Designing a minibinder for the strand edge of a PB1 domain

The surface this binder covers has two parts: the exposed edge of a beta strand, and a neighbouring helix bearing acidic and hydrophobic side chains. It belongs to a PB1 domain-containing protein from notothenioid fish.

Target sequence: MHMLAPNGSIMELDSEFVKIKAHYSGDMLIADLAATVTFVELCEEVRMLCNVAKQQPITLKWIDDEGDPCTISSQMELEEAFRIYNRTKRSGLLLHVFPSIPERPGMPCPGENSE

Starting binder, 78 residues: NLFRNVRIIMPQKGNREVTIDIRRENGKFYVDIRYSKVDPKTGSEEVIKEEYLEYDEKEFSFKKVIKLARKIAKEFQQ

Computed backbone of the complex, before any changes:
């Protein structure tokens, strides 16, 4: 049983920022972003900081607190990842970043899904 | 542009790495680029080369910083 509040609980002394750790192509990016960052903004920032072309779709993957691999492909999934991050011990939200191959409009990664 | 701080770590051959630290404060960017040898067991860092740069917001170019870091890595790697 968690001793912390189950929803929205924060033990972070700097709750206005989230620490994002991103692996891309062997490089590690560590950035403090505003905690209000949206999924679209996060993907744009990650593309810039990983020096990926603006139009290159990316896939974000992370491992949740039960050890299960997950993809972040929407605002709702990002918010769940932040909630789990805030509930557990902070060291940063670790994202594995992959270039995606766009096969058609609507690929789940940011920058390609218009609907 | 949404970041307050960024660190980029680029592993190199021979237990070396390039680290780029970028901090935004008061309309300026402060950039520190280090080429270091890293102990693979402890993670301790021995800095071999370090560059400090400061830019006004209008002068800052992320691509130029990445290019400089890669130039330093190439110069000090074999």
């Amino acid at each position: 049983m968690h001793m912390l509040a189950p929803n929205g609980s924060i033990m972070e002394l700097d709750s206005e920022f989230v620490k994002i750790k991103a692996h891309y192509s062997g490089d590690m990016l560590i950035a403090d972003l505003a905690a209000t960052v949206t999924f679209v903004e996060l993907c744009e920032e990650v593309r810039m900081l990983c020096n990926v072309a603006k139009q290159q779709p990316i896939t974000l993957k992370w491992i949740d607190d039960e050890g299960d691999p997950c993809t972040i492909s929407s605002q709702m999934e990002l918010e769940e990842a932040f909630r789990i991050y805030n509930r557990t011990k902070r060291s940063g939200l670790l994202l594995h970043v992959f270039p995606s191959i766009p096969e058609r409009p609507g690929m789940p990664c940011p920058g390609e899904n218009s609907e | 542009n949404l970041f307050r701080n960024v660190r980029i770590i680029m592993p190199q051959k021979g237990n070396r790495e390039v680290t780029i630290d970028i901090r935004r404060e008061n309309g300026k960017f402060y950039v520190d680029i280090r080429y270091s040898k890293v102990d693979p067991k402890t993670g301790s860092e021995e800095v071999i080369k370090e560059e400090y740069l400061e830019y006004d917001e209008k002068e800052f170019s992320f691509k130029k910083v990445i290019k400089l870091a890669r130039k330093i890595a190439k110069e000090f790697q074999q």

All structures and binding changes here come from computer predictions, with nothing measured at the bench.

At the start, the binder's first strand forms backbone hydrogen bonds with target Met28, Ile30 and Asp32. Binder Leu2 lies against target Glu41 and Glu45, while binder Phe3 and Phe62 cover target Met48 and Leu49. Each variant changes the best binder so far, called the baseline, and is compared with it.

Problem: What does Phe3 to Leu do in the binder's opening loop?

Solution: Predicted affinity is lower. The smaller side chain trades target Met48 and Leu49 for Leu33, and the backbone of binder Leu2 bonds to target Ala34 instead of Glu45. The loop seems to loosen its hold on the helix.

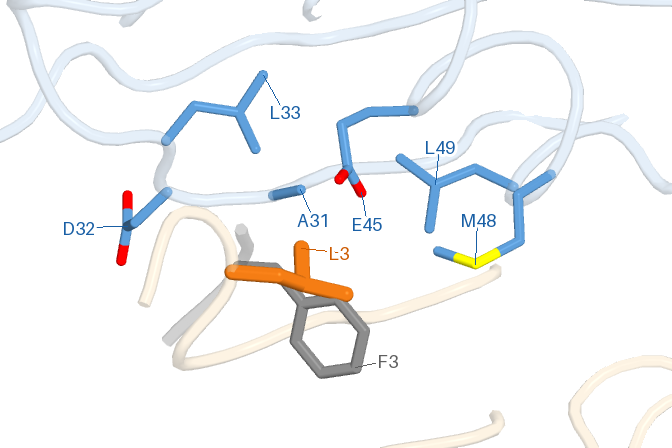
Phe3 to Leu, with the old side chain gray, the new one orange, and target residues including Leu33, Met48 and Leu49 blue. In every panel, a dashed line is a polar contact in that particular model; a bond that most other predictions lack is treated as absent in the text.

Problem: How does Ile66 to Leu, in the binder's helix, fare?

Solution: It outperforms the start in silico and becomes the baseline. Isoleucine only grazes target Asn51, whereas leucine rests against it, and binder Val6 gains contact with target Ala31. Branching farther from the backbone may give a better fit.

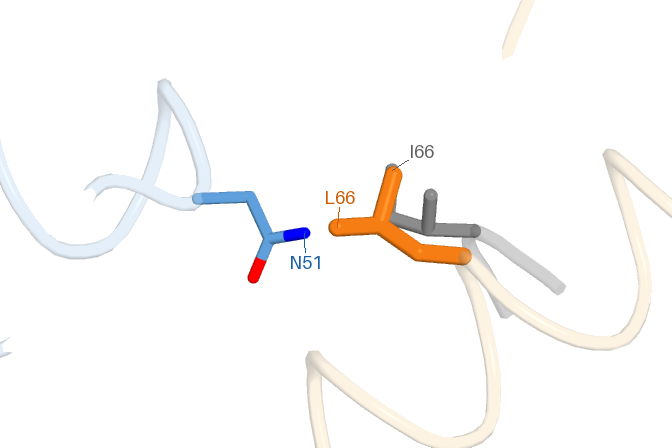
Ile66 to Leu beside target Asn51.

Problem: What if Phe3 to Val is paired with Val6 to Ile in the first strand?

Solution: Predicted affinity is much lower. Residue 3 leaves target Leu49 for Leu33 and Glu45, while residue 6 keeps target Leu49 but loses Ala31. Poorer hydrophobic packing at either position could be responsible.

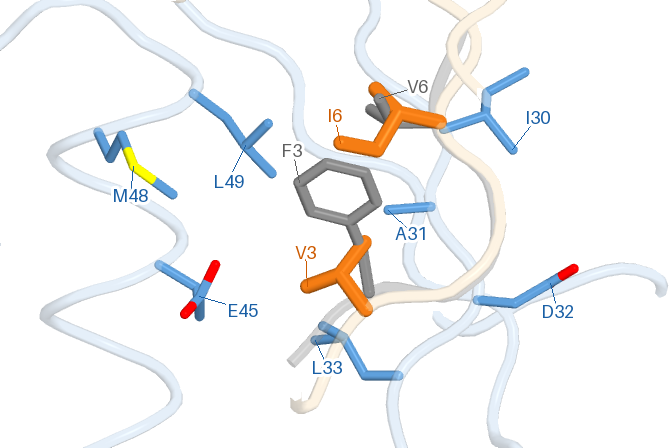
Phe3 to Val and Val6 to Ile, near target Ala31, Leu33 and Leu49.

Problem: What follows from Arg4 to Glu, Arg7 to Asp and Ile8 to Met along that strand?

Solution: The variant underperforms badly in silico and cannot be placed reliably on the target. In the baseline, Arg4 forms a salt bridge with target Asp32, and Ile8 touches target Leu29. New negative charges facing an acidic strand may be repelled, though no change is tested alone.

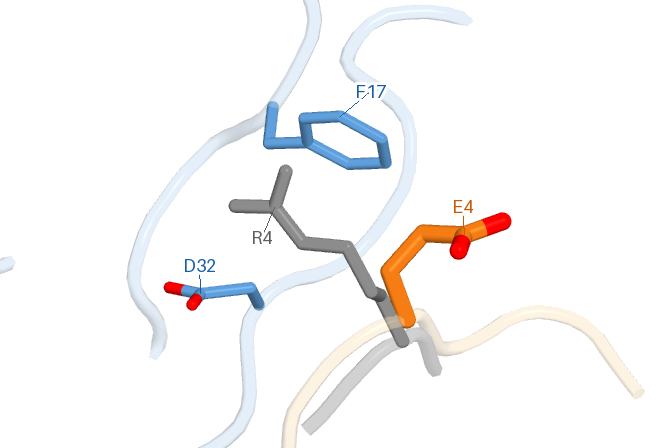
Arg4 to Glu beside target Phe17 and Asp32.

Problem: How about Asn5 to Gln and Val6 to Ile in the strand, with Lys63 to His in the helix?

Solution: Predicted affinity drops. Gln5 keeps the backbone pairing with target Asp32 but lacks asparagine's additional hydrogen bond to it, perhaps because it is longer. Ile6 again loses target Ala31, and residue 63 still only skims target Asn51.

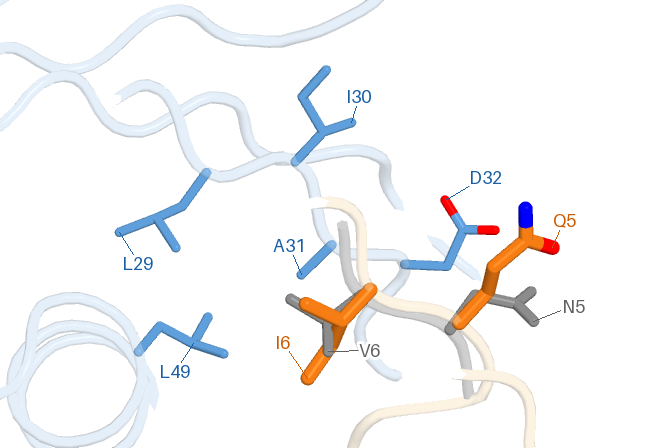
Val6 to Ile and Asn5 to Gln, with target Ala31, Asp32 and Leu49.

Problem: What does Phe3 to Leu do with binder Leu66 in place?

Solution: It falls far below the baseline in silico. Phe3 lies against target Leu49, but the variant's placement is too uncertain to show what leucine does instead.

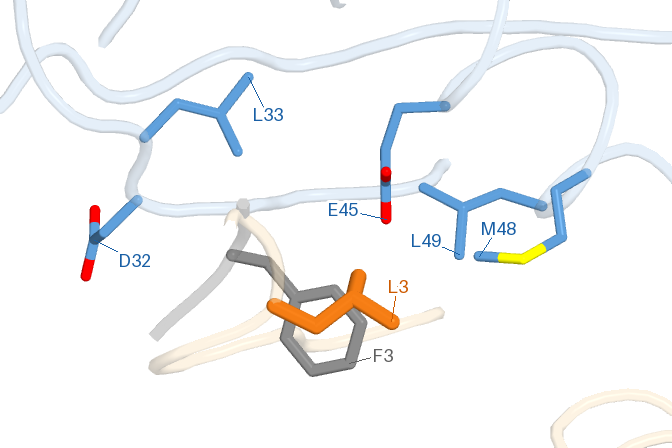
Phe3 to Leu near target Glu45, Met48 and Leu49.

Problem: What comes of Asn1 to Asp and Leu2 to Ala in the loop, plus Met10 to Phe in the strand?

Solution: Predicted affinity falls sharply. Asp1 puts a negative charge near target Glu45, which probably repels it. Ala2 gains a backbone bond to target Ala34 but gives up leucine's packing against Glu41 and Glu45. Residue 10 touches target Asp27 either way.

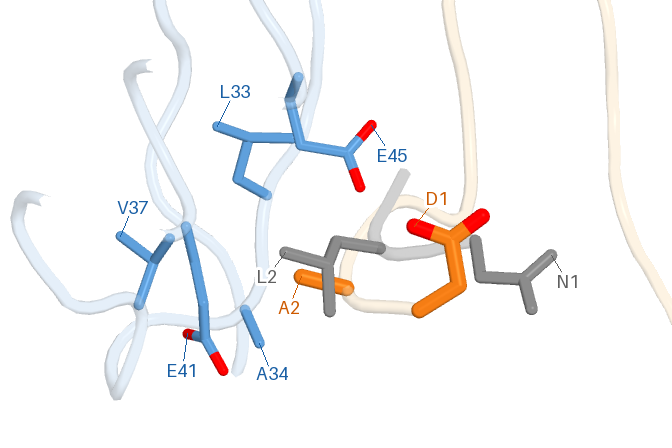
Leu2 to Ala and Asn1 to Asp, with target Ala34, Glu41 and Glu45.

Problem: How do Phe3 to Met, Arg4 to Leu and Arg7 to Gln fare together?

Solution: They greatly underperform in silico, leaving no dependable bound structure. The replaced residues contact target Leu49, Phe17, Asp32 and Ile30, so the damage could lie along the helix, the strand or both.

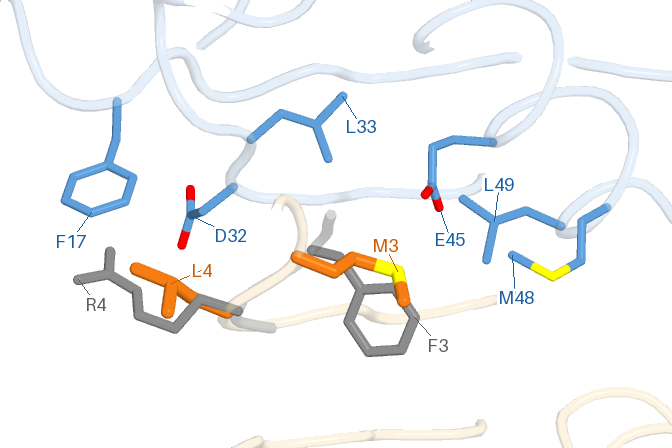
Phe3 to Met and Arg4 to Leu, near target Phe17, Asp32 and Leu49.

Problem: What happens with Asn1 to Ser, Phe3 to Leu and Phe60 to Thr, all in loops?

Solution: Predicted affinity is much higher, and all three changes enter the baseline. Ser1 hydrogen-bonds to target Glu45, which asparagine hardly reaches. Where Phe3 meets just target Leu49, Leu3 nestles among Leu33, Glu45, Met48 and Leu49. Residue 60 has no lasting target contact in either form.

The binder's helix also changes partners: Lys63 and Leu66 meet target Met48, and Arg70 bonds to the backbone of target Leu49. Meanwhile, binder Phe62 releases target Leu49, and binder Leu66 releases target Asn51. Since Leu3 alone underperforms twice, its fit appears to depend on Ser1, Thr60 or both.

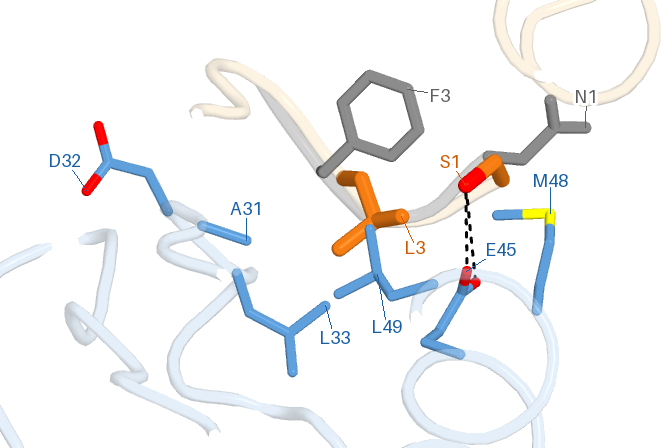
Phe3 to Leu and Asn1 to Ser, with target Leu33, Glu45, Met48 and Leu49.

Problem: What about Leu3 to Glu, with Lys63 to Arg and Arg70 to Phe in the helix?

Solution: Predicted affinity is far lower. Glu3 abandons the hydrophobic patch for target Phe17, plausibly because burying a charge is costly, and binder Leu2 and Arg4 lose backbone bonds. Arg63 approaches the like charge of target Lys54, and Phe70 cannot supply arginine's hydrogen bond to target Leu49.

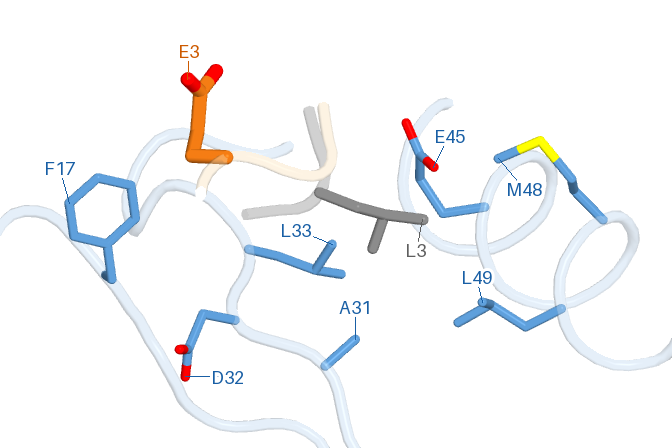
Leu3 to Glu, with target Phe17, Glu45, Met48 and Leu49.

Problem: What does Arg70 to Tyr do alone?

Solution: Predicted affinity is about the same, so Arg70 stays. Tyrosine also donates a hydrogen bond to the backbone of target Leu49 and leans on Asn51, apparently doing the same job without a charge.

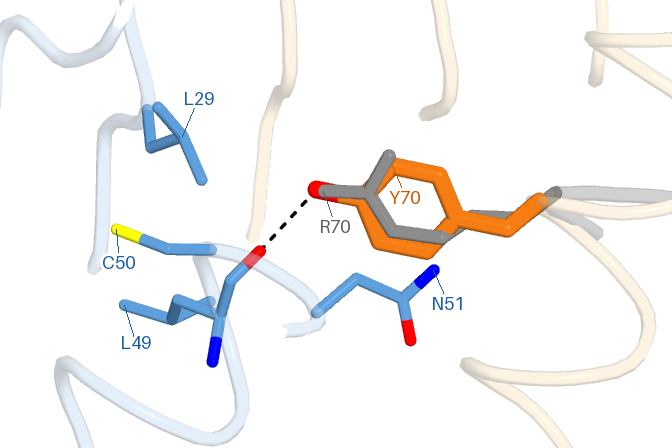
Arg70 to Tyr beside target Leu49 and Asn51.

Problem: How do Arg4 to Gly in the strand and Phe62 to Met in the helix compare?

Solution: The pair outperforms the baseline in silico and is carried forward. Gly4 loses target Phe17 but stays paired with Asp32, and Met62 touches target Met48 more lightly than phenylalanine does. Binder Leu2 gains packing and a backbone bond with target Ala34, while binder Leu3 loses target Leu33 and binder Asn5 loses its extra bond to target Asp32. Glycine's flexibility may help the loop settle, but neither change is isolated.

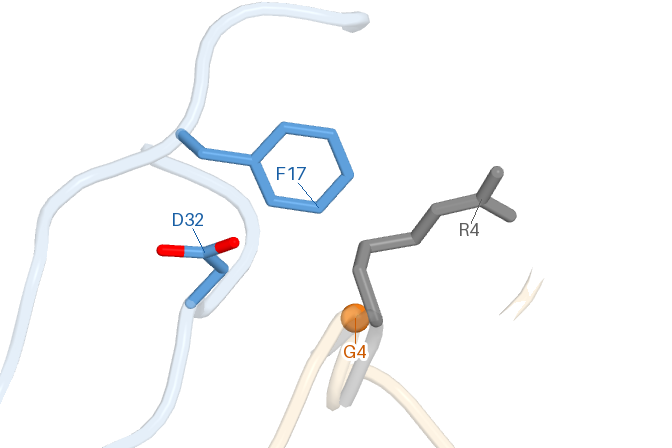
Arg4 to Gly beside target Phe17 and Asp32.

Problem: What results from Asn5 to Met, Pro11 to Lys at the strand's far end, and Leu66 to Ile?

Solution: The variant heavily underperforms in silico. Met5 adds packing against target Asp32, and the other changed positions keep their contacts. The cost may lie in the binder's loop, where Ser1 and Leu2 lose their hydrogen bonds to target Glu45, and Leu3 exchanges target Met48 for Leu33.

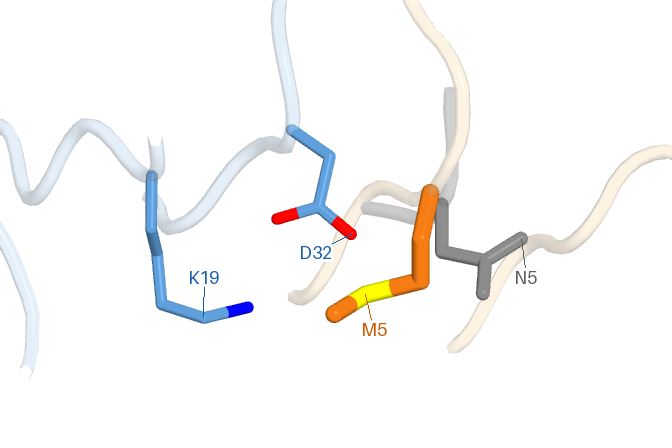
Asn5 to Met near target Lys19 and Asp32.

Problem: What if the strand takes Val6 to Pro, Ile9 to Gln and Pro11 to Ala?

Solution: Predicted affinity plunges, and no trustworthy complex emerges. In the baseline, Val6 touches target Leu49 and Ile9 pairs with target Met28. Proline constrains the backbone and lacks an amide hydrogen, making its arrival mid-strand the likeliest cause.

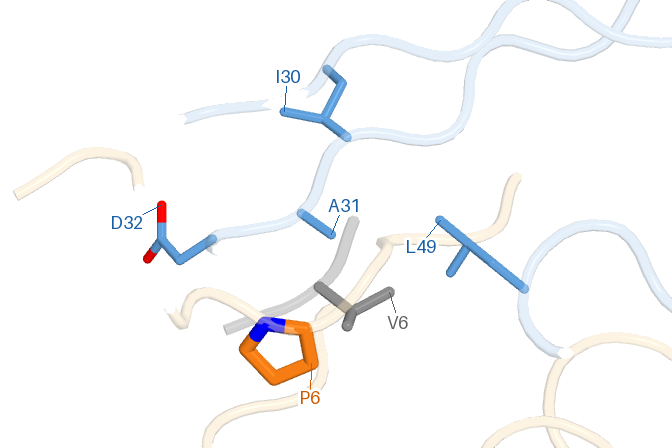
Val6 to Pro, laid onto the earlier design's pose, near target Ile30, Ala31, Asp32 and Leu49.

Problem: How do Ser1 to Ile and Ile9 to Arg perform?

Solution: They underperform in silico. Arg9 preserves the backbone bond to target Met28, but Ile1 has no hydroxyl to offer target Glu45. Binder Leu2 also loses its bond to that glutamate, and binder Leu3 slips off target Met48, again suggesting a loosened loop.

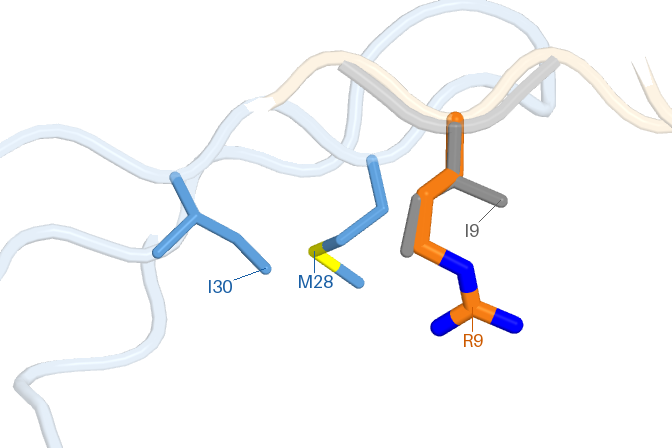
Ile9 to Arg beside target Met28 and Ile30.

Problem: What does Arg70 to Tyr do in the current baseline?

Solution: The two are roughly level in silico, and the change is not kept. Tyrosine retains the bond to target Leu49 and the contact with Asn51. Added packing against Leu49, and between binder Leu2 and target Val37, brings no clear benefit.

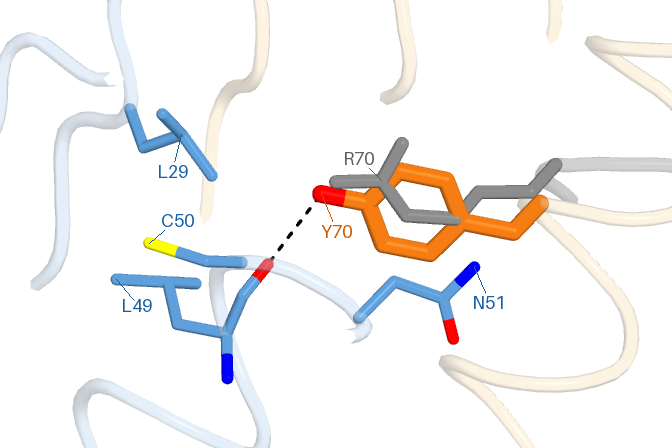
Arg70 to Tyr with target Leu29, Leu49, Cys50 and Asn51.

Problem: What is the effect of Leu2 to Ile with Ile9 to Trp?

Solution: Predicted affinity is lower. The large Trp9 ring adds packing against target Met28 and Ile30, while Ile2 leans on target Val37 instead of Ala34. However, the loop loses its hydrogen bonds to target Glu45 and its contact with Met48, and binder Ile8 leaves target Leu29. These losses seem to outweigh the gains.

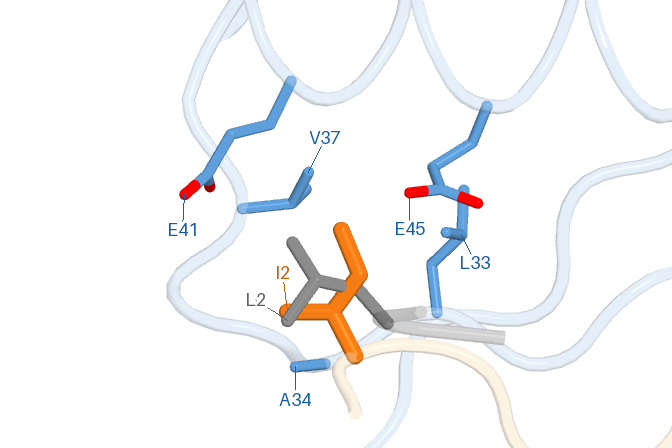
Leu2 to Ile among target Ala34, Val37, Glu41 and Glu45.

Problem: What about Glu54 to Ile in the binder's fourth strand and Glu75 to Leu in its helix?

Solution: Predicted affinity is essentially unchanged, and the baseline stands. Neither position has a consistent target contact before or after, which probably explains why.

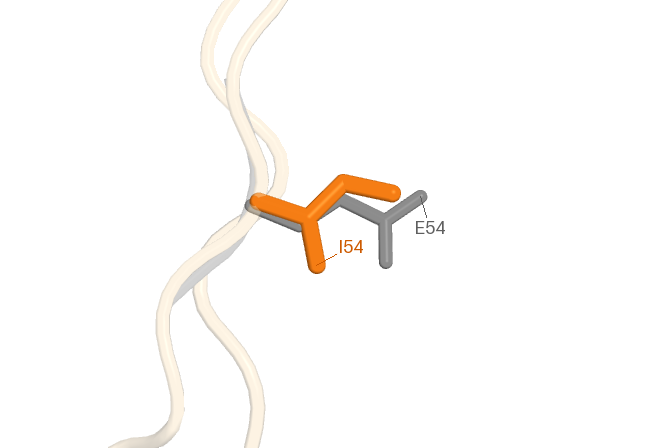
Glu54 to Ile, with no target residue close enough to draw.

Problem: How do Ser1 to His, Val6 to Phe and Leu66 to Ile fare?

Solution: In silico, they underperform by a wide margin. Phe6 reaches beyond target Leu49 to Leu29 and Ala31, and Ile66 adds target Leu49. Yet binder residues 1 and 2 both let go of target Glu45, and the extra hydrophobic contact does not appear to compensate.

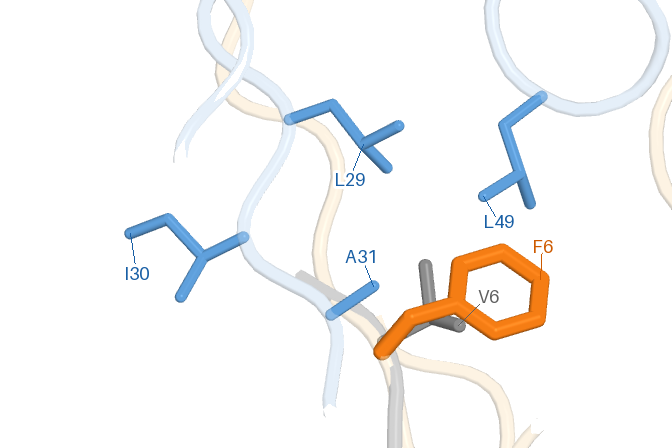
Val6 to Phe among target Leu29, Ala31 and Leu49.

The best design overall carries Asn1 to Ser, Phe3 to Leu, Arg4 to Gly, Phe60 to Thr, Phe62 to Met and Ile66 to Leu. Its predicted affinity is much higher than that of the start, and its interface is modelled with confidence.

Final sequence: SLLGNVRIIMPQKGNREVTIDIRRENGKFYVDIRYSKVDPKTGSEEVIKEEYLEYDEKETSMKKVLKLARKIAKEFQQ

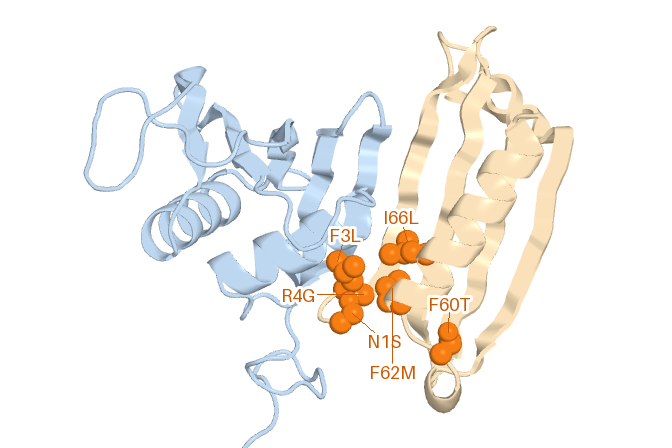
The final complex, with the target pale blue, the binder pale orange, and side chains that differ from the start as orange spheres.

Against this target, the predictions favor an unbroken strand, with binder positions 4, 5, 7 and 9 pairing with the backbone of target Asp32, Ile30 and Met28. Glycine can serve at position 4. A compact valine at position 6 meets target Leu49, and binder Ile8 and Met10 cover target Leu29 and Asp27.

Along the target's helix, they favor a small hydrogen-bond donor at binder position 1 and leucines at 2 and 3, which together hold target Glu45 and cover Met48 and Leu49. Leu3 is favored only in designs that also carry Ser1 and Thr60. From the binder's helix, Lys63 and Leu66 support target Met48, and a donor at position 70, arginine or tyrosine, reaches the backbone of target Leu49.

The predictions argue against acidic residues at binder positions 1, 3, 4 and 7, and against proline or extra bulk at 6, although that evidence comes from combined changes. They also consistently disfavor new packing that comes at the expense of the loop's hydrogen bonds to target Glu45.